User: Which surface of Mini-ribonuclease 3 from Bacillota does this nanobody cover?

Target: MKTFQLRGKSEEDKCNNNSTDINMISPLALAYMGDAVFELFVREYLVRRHAASVNKLHREAIKYVKAGSQAKVARRIKDFLSEEELWIMKRGRNQKSSTPKNADMVEYRHATGFEALIGFLYYQNRIERMVEIMEKSMSILDQSDERERQNET

Starting nanobody: DVQLVESGGGLVQPGGSLRLSCAASGFTSSTYLMSWFRQAPGKEREFIGAITLREGIKYYADSEKGRFTISRDNSKNTLYLQMNSLRPEDTAVYYCAAEDLHKDNDDGDPDYWGQGTLVTVSS

This is the structural model for those sequences.
Amino acid sequence: MKTFQLRGKSEEDKCNNNSTDINMISPLALAYMGDAVFELFVREYLVRRHAASVNKLHREAIKYVKAGSQAKVARRIKDFLSEEELWIMKRGRNQKSSTPKNADMVEYRHATGFEALIGFLYYQNRIERMVEIMEKSMSILDQSDERERQNET
Amino acid sequence: DVQLVESGGGLVQPGGSLRLSCAASGFTSSTYLMSWFRQAPGKEREFIGAITLREGIKYYADSEKGRFTISRDNSKNTLYLQMNSLRPEDTAVYYCAAEDLHKDNDDGDPDYWGQGTLVTVSS
Repeated sequence: MKTFQLRGKSEEDKCNNNSTDINMISPLALAYMGDAVFELFVREYLVRRHAASVNKLHREAIKYVKAGSQAKVARRIKDFLSEEELWIMKRGRNQKSSTPKNADMVEYRHATGFEALIGFLYYQNRIERMVEIMEKSMSILDQSDERERQNET
Repeated sequence: DVQLVESGGGLVQPGGSLRLSCAASGFTSSTYLMSWFRQAPGKEREFIGAITLREGIKYYADSEKGRFTISRDNSKNTLYLQMNSLRPEDTAVYYCAAEDLHKDNDDGDPDYWGQGTLVTVSS
């Protein structure tokens, strides 16, 4: 998959030291971009696999991009991630939106962590890794589909 | 349980250098983040930098550019903080901390803390 690449802050990183590889844009800004990138990936995935109406494609896309699904991915994908990727996802989850909370808010925070990871990889121009993670995410969600098989809980 | 013991603090003159050590034990997984923090009298605890345990990826607070270096000894699970060009405002208690990257903690604070070691920079 080819995505837009922001040009950018090139020449910022003097990679002799590892310290600058973890400095980043706000976790919320990363999640903002990651949301769009993941949605694009899901839509392309579905259009390529289904000869279906736009209404059906929309309903199927929601099953992947909704916060509950992203939260499930965030919890189940951890063994697939590097330490850096785990840390970025955790930072996105621990972004304080500061509302008192119920289970929906915990789910939202995990989804934000997943989106921040995608946004981070996008800004780092690590497109191959980003796609690999998104493909694994789809596999996780497809395997947990109750209509087929339950291997869950 | 993870245990962290800092050492190496003391009195040093402005412009001097000091290396702090943090001996760690009790890790239950391979994916921890080890960090240095400090707390000056009357101030909130301040992040200095971190290193991932397995892959060695380093992260520094912007405010500490160039004077402090984090490293670790893979064979001993020991974290180091090399502090150079010390100034009186670096006077603080320095803490080692650890956090399991697989754990779903929701407050963003490290799970484990050492007792701290005092660094005093005085002319």

Reply: It covers a mostly helical patch from target K78 to N94, along with R109 and H110. The binder's CDR1 and CDR2 gather around target E83, E84 and W87, while CDR3 runs past L86 and W87 to the basic residues K78, K90, R93 and R109. Numbering is sequential along each chain and follows no antibody scheme. The structures are computed rather than measured, so every effect on binding is a prediction.

User: What does the binder swap D104->Y do?

Reply: D104 in CDR3 forms salt bridges with target K78 and R93 and rests against H110. Predicted binding is weaker with tyrosine. The variant cannot be placed reliably, so its contacts are unknown, but a bulky neutral ring probably makes a poor substitute for a carboxylate between two positive charges.

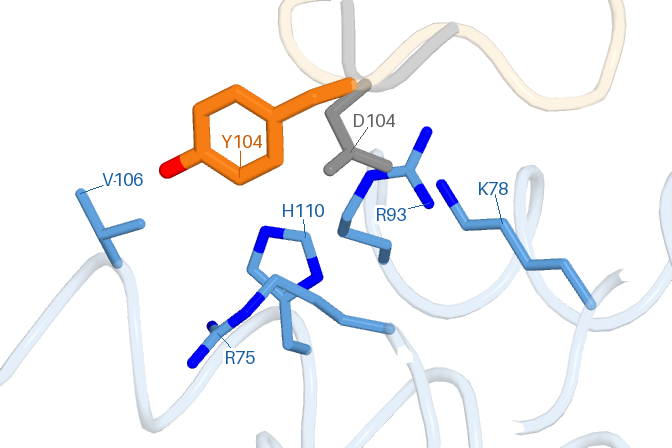
D104->Y overlaid on the earlier pose, with the old side chain gray, the new one orange, and target residues including K78, R93 and H110 blue. Here and below, any dashes link polar atoms that lie close in one sampled model; a bond that most other predictions lack is treated as absent in the text.

User: What about Y59->E?

Reply: Y59 in CDR2 lies against target W87. Expected affinity is about the same. Glutamate still touches that tryptophan, and binder A50 and T52 now meet it too, perhaps making up for the missing ring. The starting sequence remains the working design.

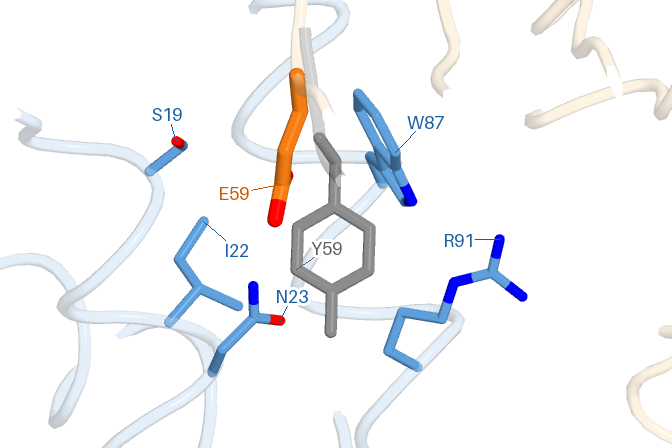
Y59->E with target residues including W87 and R91.

User: And K103->R?

Reply: K103 in CDR3 hydrogen-bonds to target K90 through its backbone. Predicted binding is essentially unchanged, so lysine stays. Arginine's backbone bonds to target R93 instead, and binder N105 loses its bond to target N94. A contact made through the main chain may depend little on which basic side chain is attached.

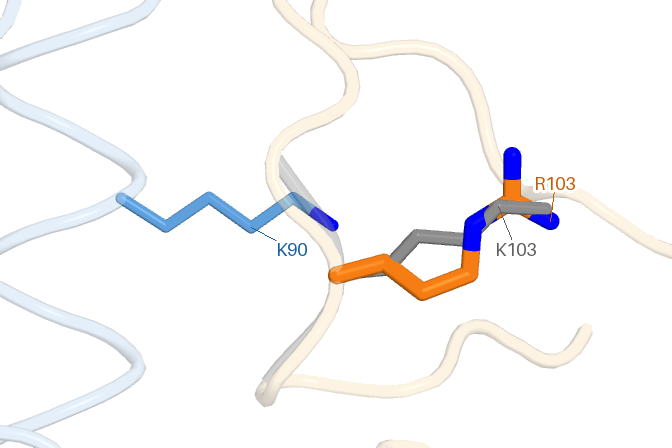
K103->R beside target K90.

User: How does L53->Q fare?

Reply: L53 in CDR2 only grazes target E83. The swap leaves modeled affinity much as it is and is not kept. Glutamine makes a backbone hydrogen bond to that glutamate while binder T31 stops leaning on it, possibly an even trade.

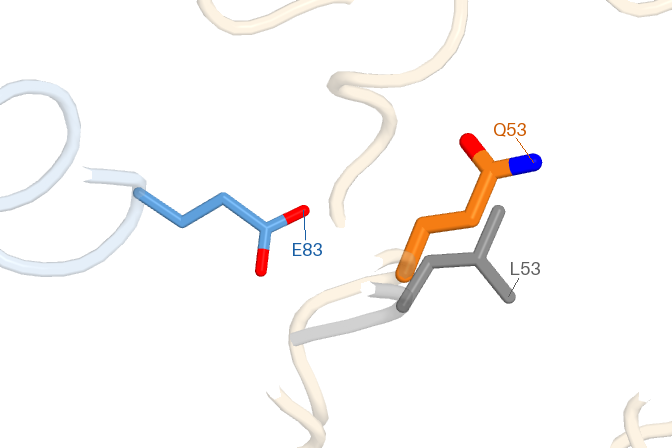
L53->Q beside target E83.

User: And next door, R54->S?

Reply: R54 lies against target E83 and bonds to it through the backbone. No real change in affinity is predicted, and arginine stays. Serine preserves the backbone bond, which may matter more than the packing lost here, between binder T31 and target E83, and between binder D104 and target H110.

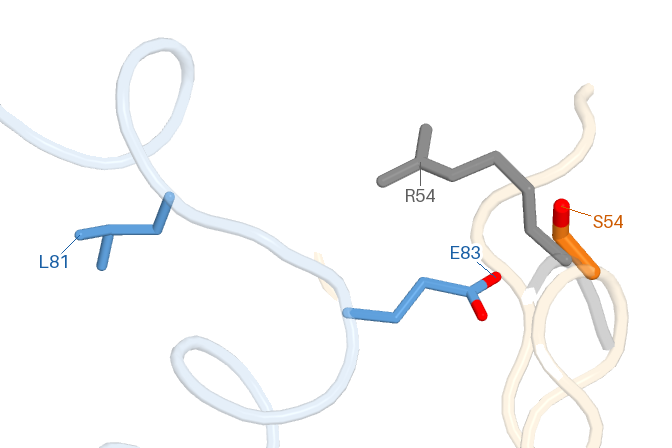
R54->S with target L81 and E83.

User: What happens with D107->P?

Reply: D107 in CDR3 has no lasting contact with the target. Proline is expected to enhance affinity, and it enters the working design. Its ring nestles against target W87, K90 and R91, while binder N105 switches a hydrogen bond from target N94 to K90. Proline probably offers a compact nonpolar surface to the tryptophan and the hydrocarbon stems of the basic residues, and may also stiffen the loop.

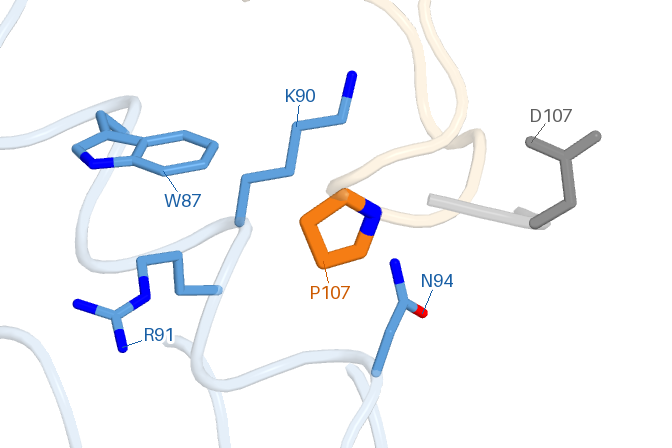
D107->P with target W87, K90, R91 and N94, the earlier binder overlaid on the new pose.

User: What about D106->P?

Reply: In the working design, D106 just brushes target K90 and R109. Predicted binding holds level, so the swap is set aside. Proline touches target Q95, apparently exchanging one marginal interaction for another.

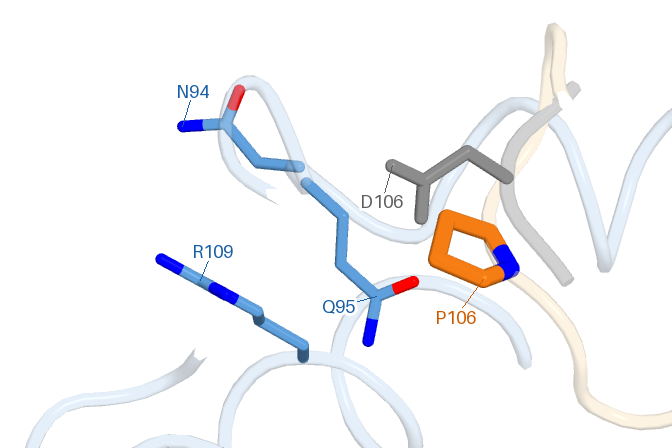
D106->P with target N94, Q95 and R109.

User: What does D104->S do?

Reply: D104 still bridges target K78 and R93 and touches H110. Serine is expected to reduce affinity sharply, and aspartate stays. No dependable bound arrangement emerges for this variant. Since both a small and a large neutral residue fall short, the negative charge is probably what counts.

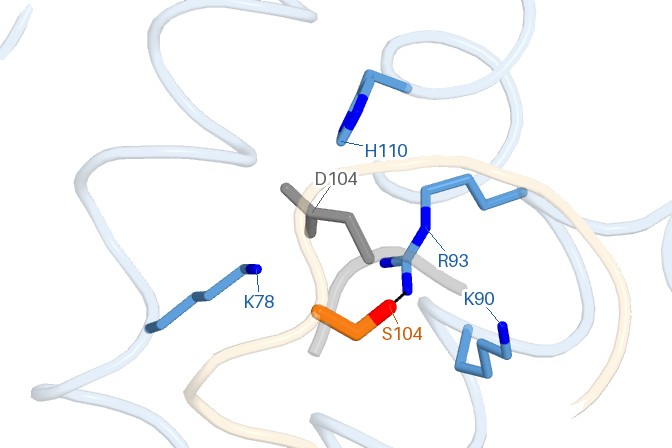
D104->S with target K78, K90, R93 and H110.

User: And D100->L?

Reply: D100 in CDR3 makes a backbone hydrogen bond to target K90. Predicted binding is stronger, so leucine joins P107 in the working design. Leucine itself hardly reaches K90. Elsewhere, binder D104 settles against target R93, binder D106 bonds to target T99, and binder P107 trades target K90 and R91 for S97. The benefit may be indirect, coming from a changed loop shape or less crowding of negative charge in CDR3.

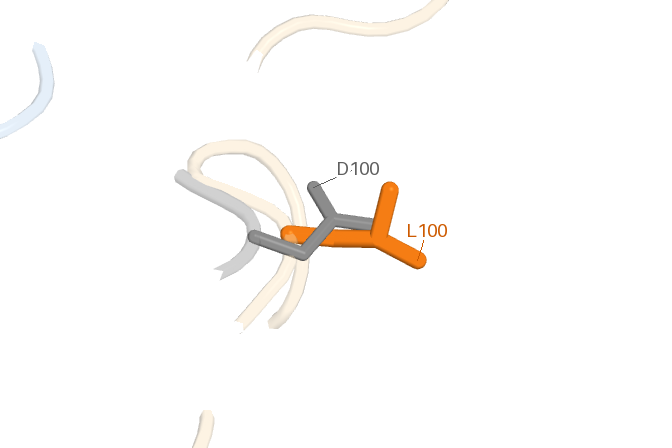
D100->L, with no target residue near enough to be drawn.

User: How does P107->Y fare?

Reply: P107 now sits against target N94 and S97. Modeled affinity falls, so proline stays. Tyrosine stretches along target S97, S98 and T99, hydrogen-bonding to T99 and the backbone of S97. However, binder D104 loses its packing with target R93, and binder D106 its bond to T99. The new contacts may not repay those losses or the loss of proline's rigidity.

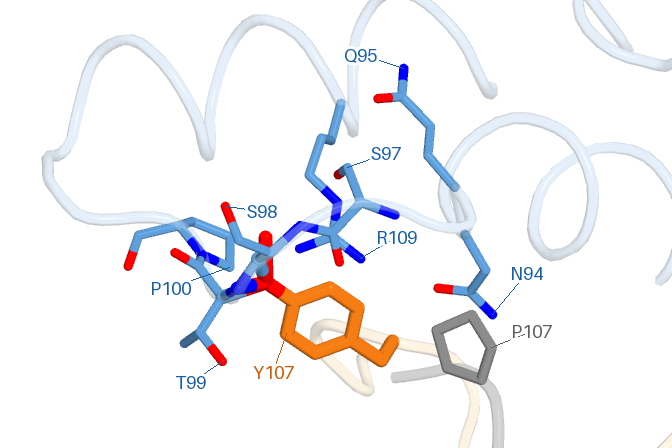
P107->Y with target residues including N94, S97, S98 and T99.

User: What about R54->H?

Reply: R54 still leans on target E83 and bonds to it through the backbone. This swap is expected to enhance affinity and is carried forward with L100 and P107. Histidine keeps the backbone bond and adds a side-chain hydrogen bond to E83, which neither arginine nor serine makes and which plausibly explains the gain. Binder E55 also meets target S82, and binder E99 and P107 meet W87, though CDR3 gives up some contacts with target R93, N94 and T99.

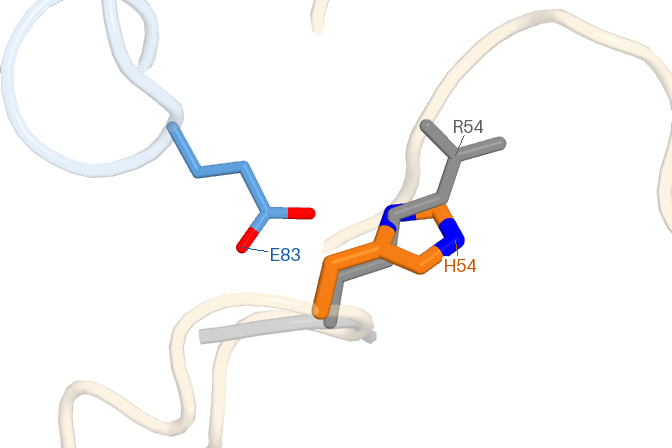
R54->H beside target E83.

User: What happens with P107->D at this point?

Reply: P107 here touches target W87, K90, R91 and N94. Predicted binding is far weaker with aspartate restored, so proline is retained. Aspartate finds no stable partner, and binder H54 and H102 lose their side-chain bonds to target E83 and D79, respectively. This suggests that proline both supplies packing and steadies the wider interface.

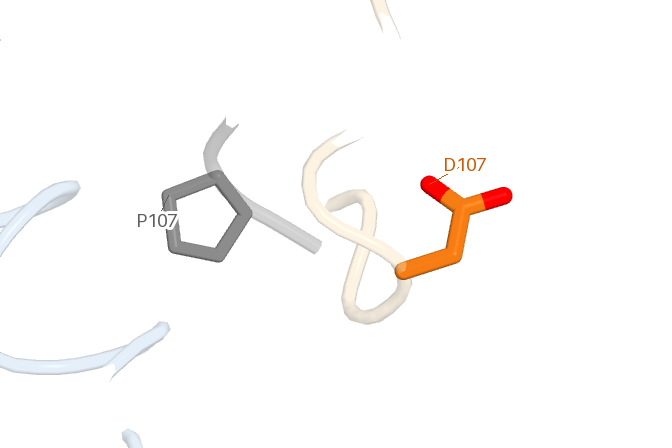
P107->D, with the earlier binder overlaid on the new pose and no target residue close enough to show.

User: And D106->Y?

Reply: D106 now forms a salt bridge with target R109. A large drop in affinity is predicted, and the swap is discarded. Tyrosine contacts target R93 and P100 and hydrogen-bonds to H110, while binder Y59 gains a bond to target R91. The salt bridge goes, as does the side-chain bond from binder H54 to target E83. Proline is tolerated here in an earlier design lacking that bridge, so the cost may reflect tyrosine's bulk, the lost charge pair, or both.

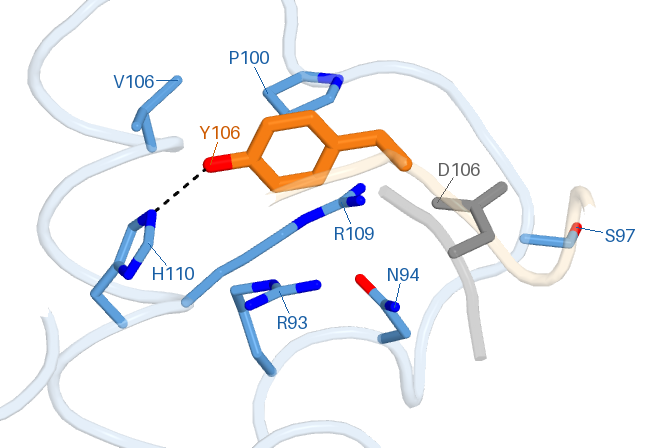
D106->Y with target residues including R93, P100, R109 and H110.

User: What does L101->K do?

Reply: L101 in CDR3 tucks against target E83, L86 and W87. Lysine is expected to reduce affinity, so leucine stays. Lysine keeps only L86 of those partners and adds a backbone bond to target K90. The binder shifts, bringing its Y32 onto the patch leucine covers in the working design. A charged side chain probably suits this largely nonpolar spot poorly.

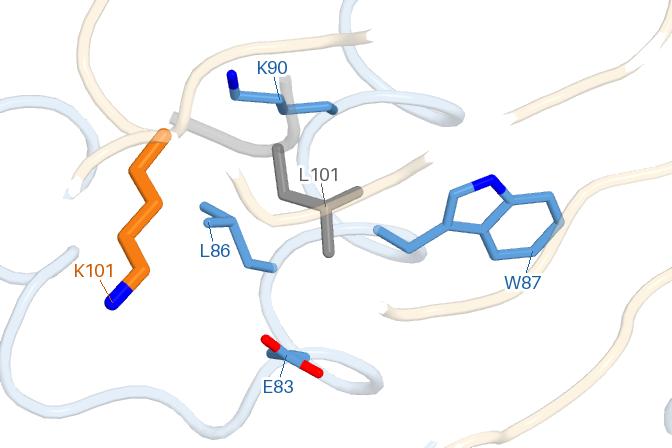
L101->K with target E83, L86, W87 and K90.

User: How about E99->L?

Reply: E99 in CDR3 touches target W87 and forms a salt bridge with K90. The variant's predicted binding is weaker, and glutamate is kept. Leucine lies against K90 but cannot pair with its charge, a likely source of the cost. Binder L100 also loses its backbone bond to K90, and binder D106 its bridge to target R109.

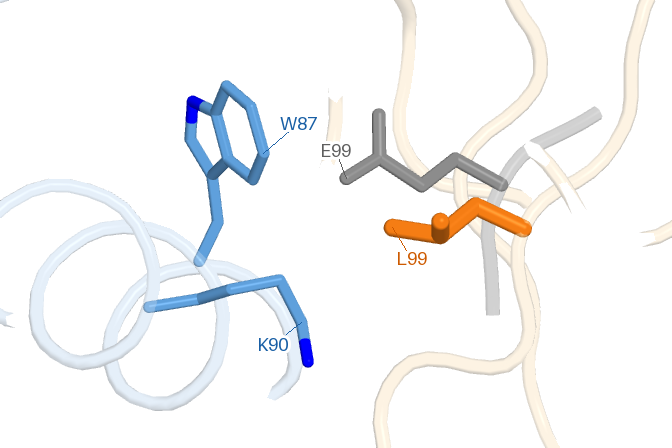
E99->L with target W87 and K90.

User: What happens with L100->D?

Reply: L100 currently bonds to target K90 through its backbone. Going back to aspartate lowers expected affinity, so leucine remains. Aspartate makes the same bond, and the contacts do not explain the difference, although it agrees with the earlier comparison at this position.

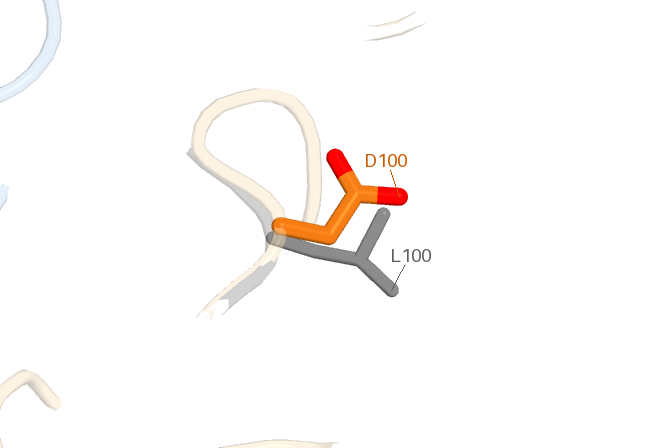
L100->D, with no target residue within drawing range.

User: And L53->K?

Reply: L53 still makes only glancing contact with target E83. Predicted binding is much weaker, and the swap is dropped. Lysine scarcely reaches E83 either, but binder T31 and T52 lose their hydrogen bonds to it, and binder E55 comes near the like charge of target E84. Since glutamine is tolerated in the starting design, the added positive charge may be unsettling the loop without finding a partner.

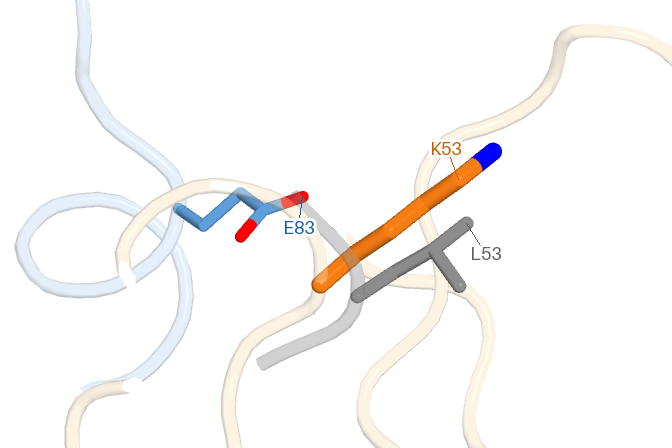
L53->K beside target E83.

User: What about Y59->S?

Reply: Y59 still rests on target W87. Serine is expected to reduce affinity, so tyrosine stays. Serine touches W87, as binder A50 and T52 now do, but binder E99 loses that contact and binder H54 loses its side-chain bond to target E83. Glutamate's neutral result in the starting design suggests these knock-on changes may matter more than the ring itself.

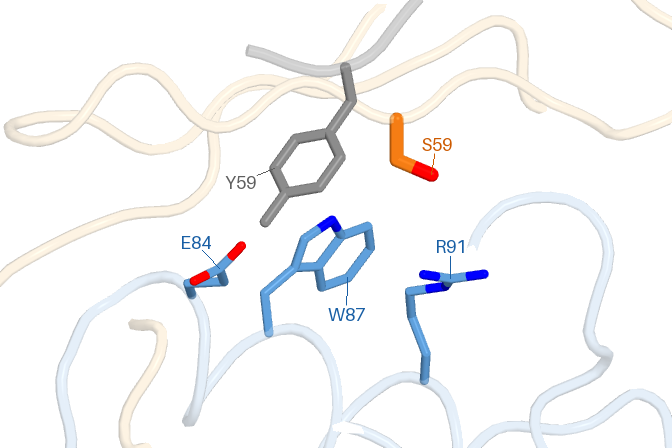
Y59->S with target E84, W87 and R91.

User: Which design comes out best overall?

Reply: The one carrying R54->H, D100->L and D107->P. Its predicted binding is far stronger than that of the starting nanobody, and its interface is modeled with confidence.

Final design: DVQLVESGGGLVQPGGSLRLSCAASGFTSSTYLMSWFRQAPGKEREFIGAITLHEGIKYYADSEKGRFTISRDNSKNTLYLQMNSLRPEDTAVYYCAAELLHKDNDPGDPDYWGQGTLVTVSS

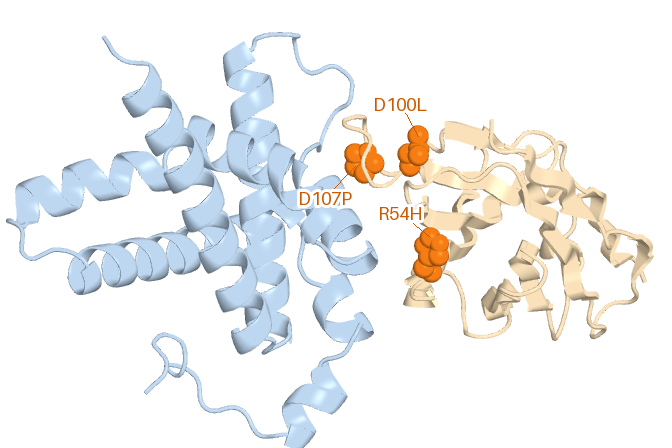
The whole final complex, with the target pale blue, the binder pale orange, and side chains that differ from the start as orange spheres.

User: So what does this target want from a binder?

Reply: The predictions favor acidic side chains facing its basic residues: binder D104 between target K78 and R93, binder E99 at K90, and binder D106 at R109. Around target W87 they favor nonpolar contact from binder L101 and a compact, rigid P107, supported by L33 and Y59. Target E83 is best served by hydrogen-bonding side chains, here binder T31, T52 and H54. Leucine is also preferred to aspartate at binder position 100, though the contacts do not show why.

The predictions argue against neutral replacements at binder positions 99 and 104, lysine at 53 or 101, tyrosine at 106 or 107, aspartate at 107, and serine at 59. They favor preserving the charge pairs and the hydrogen bonds around target E83 over reaching for new contacts with a bulkier side chain.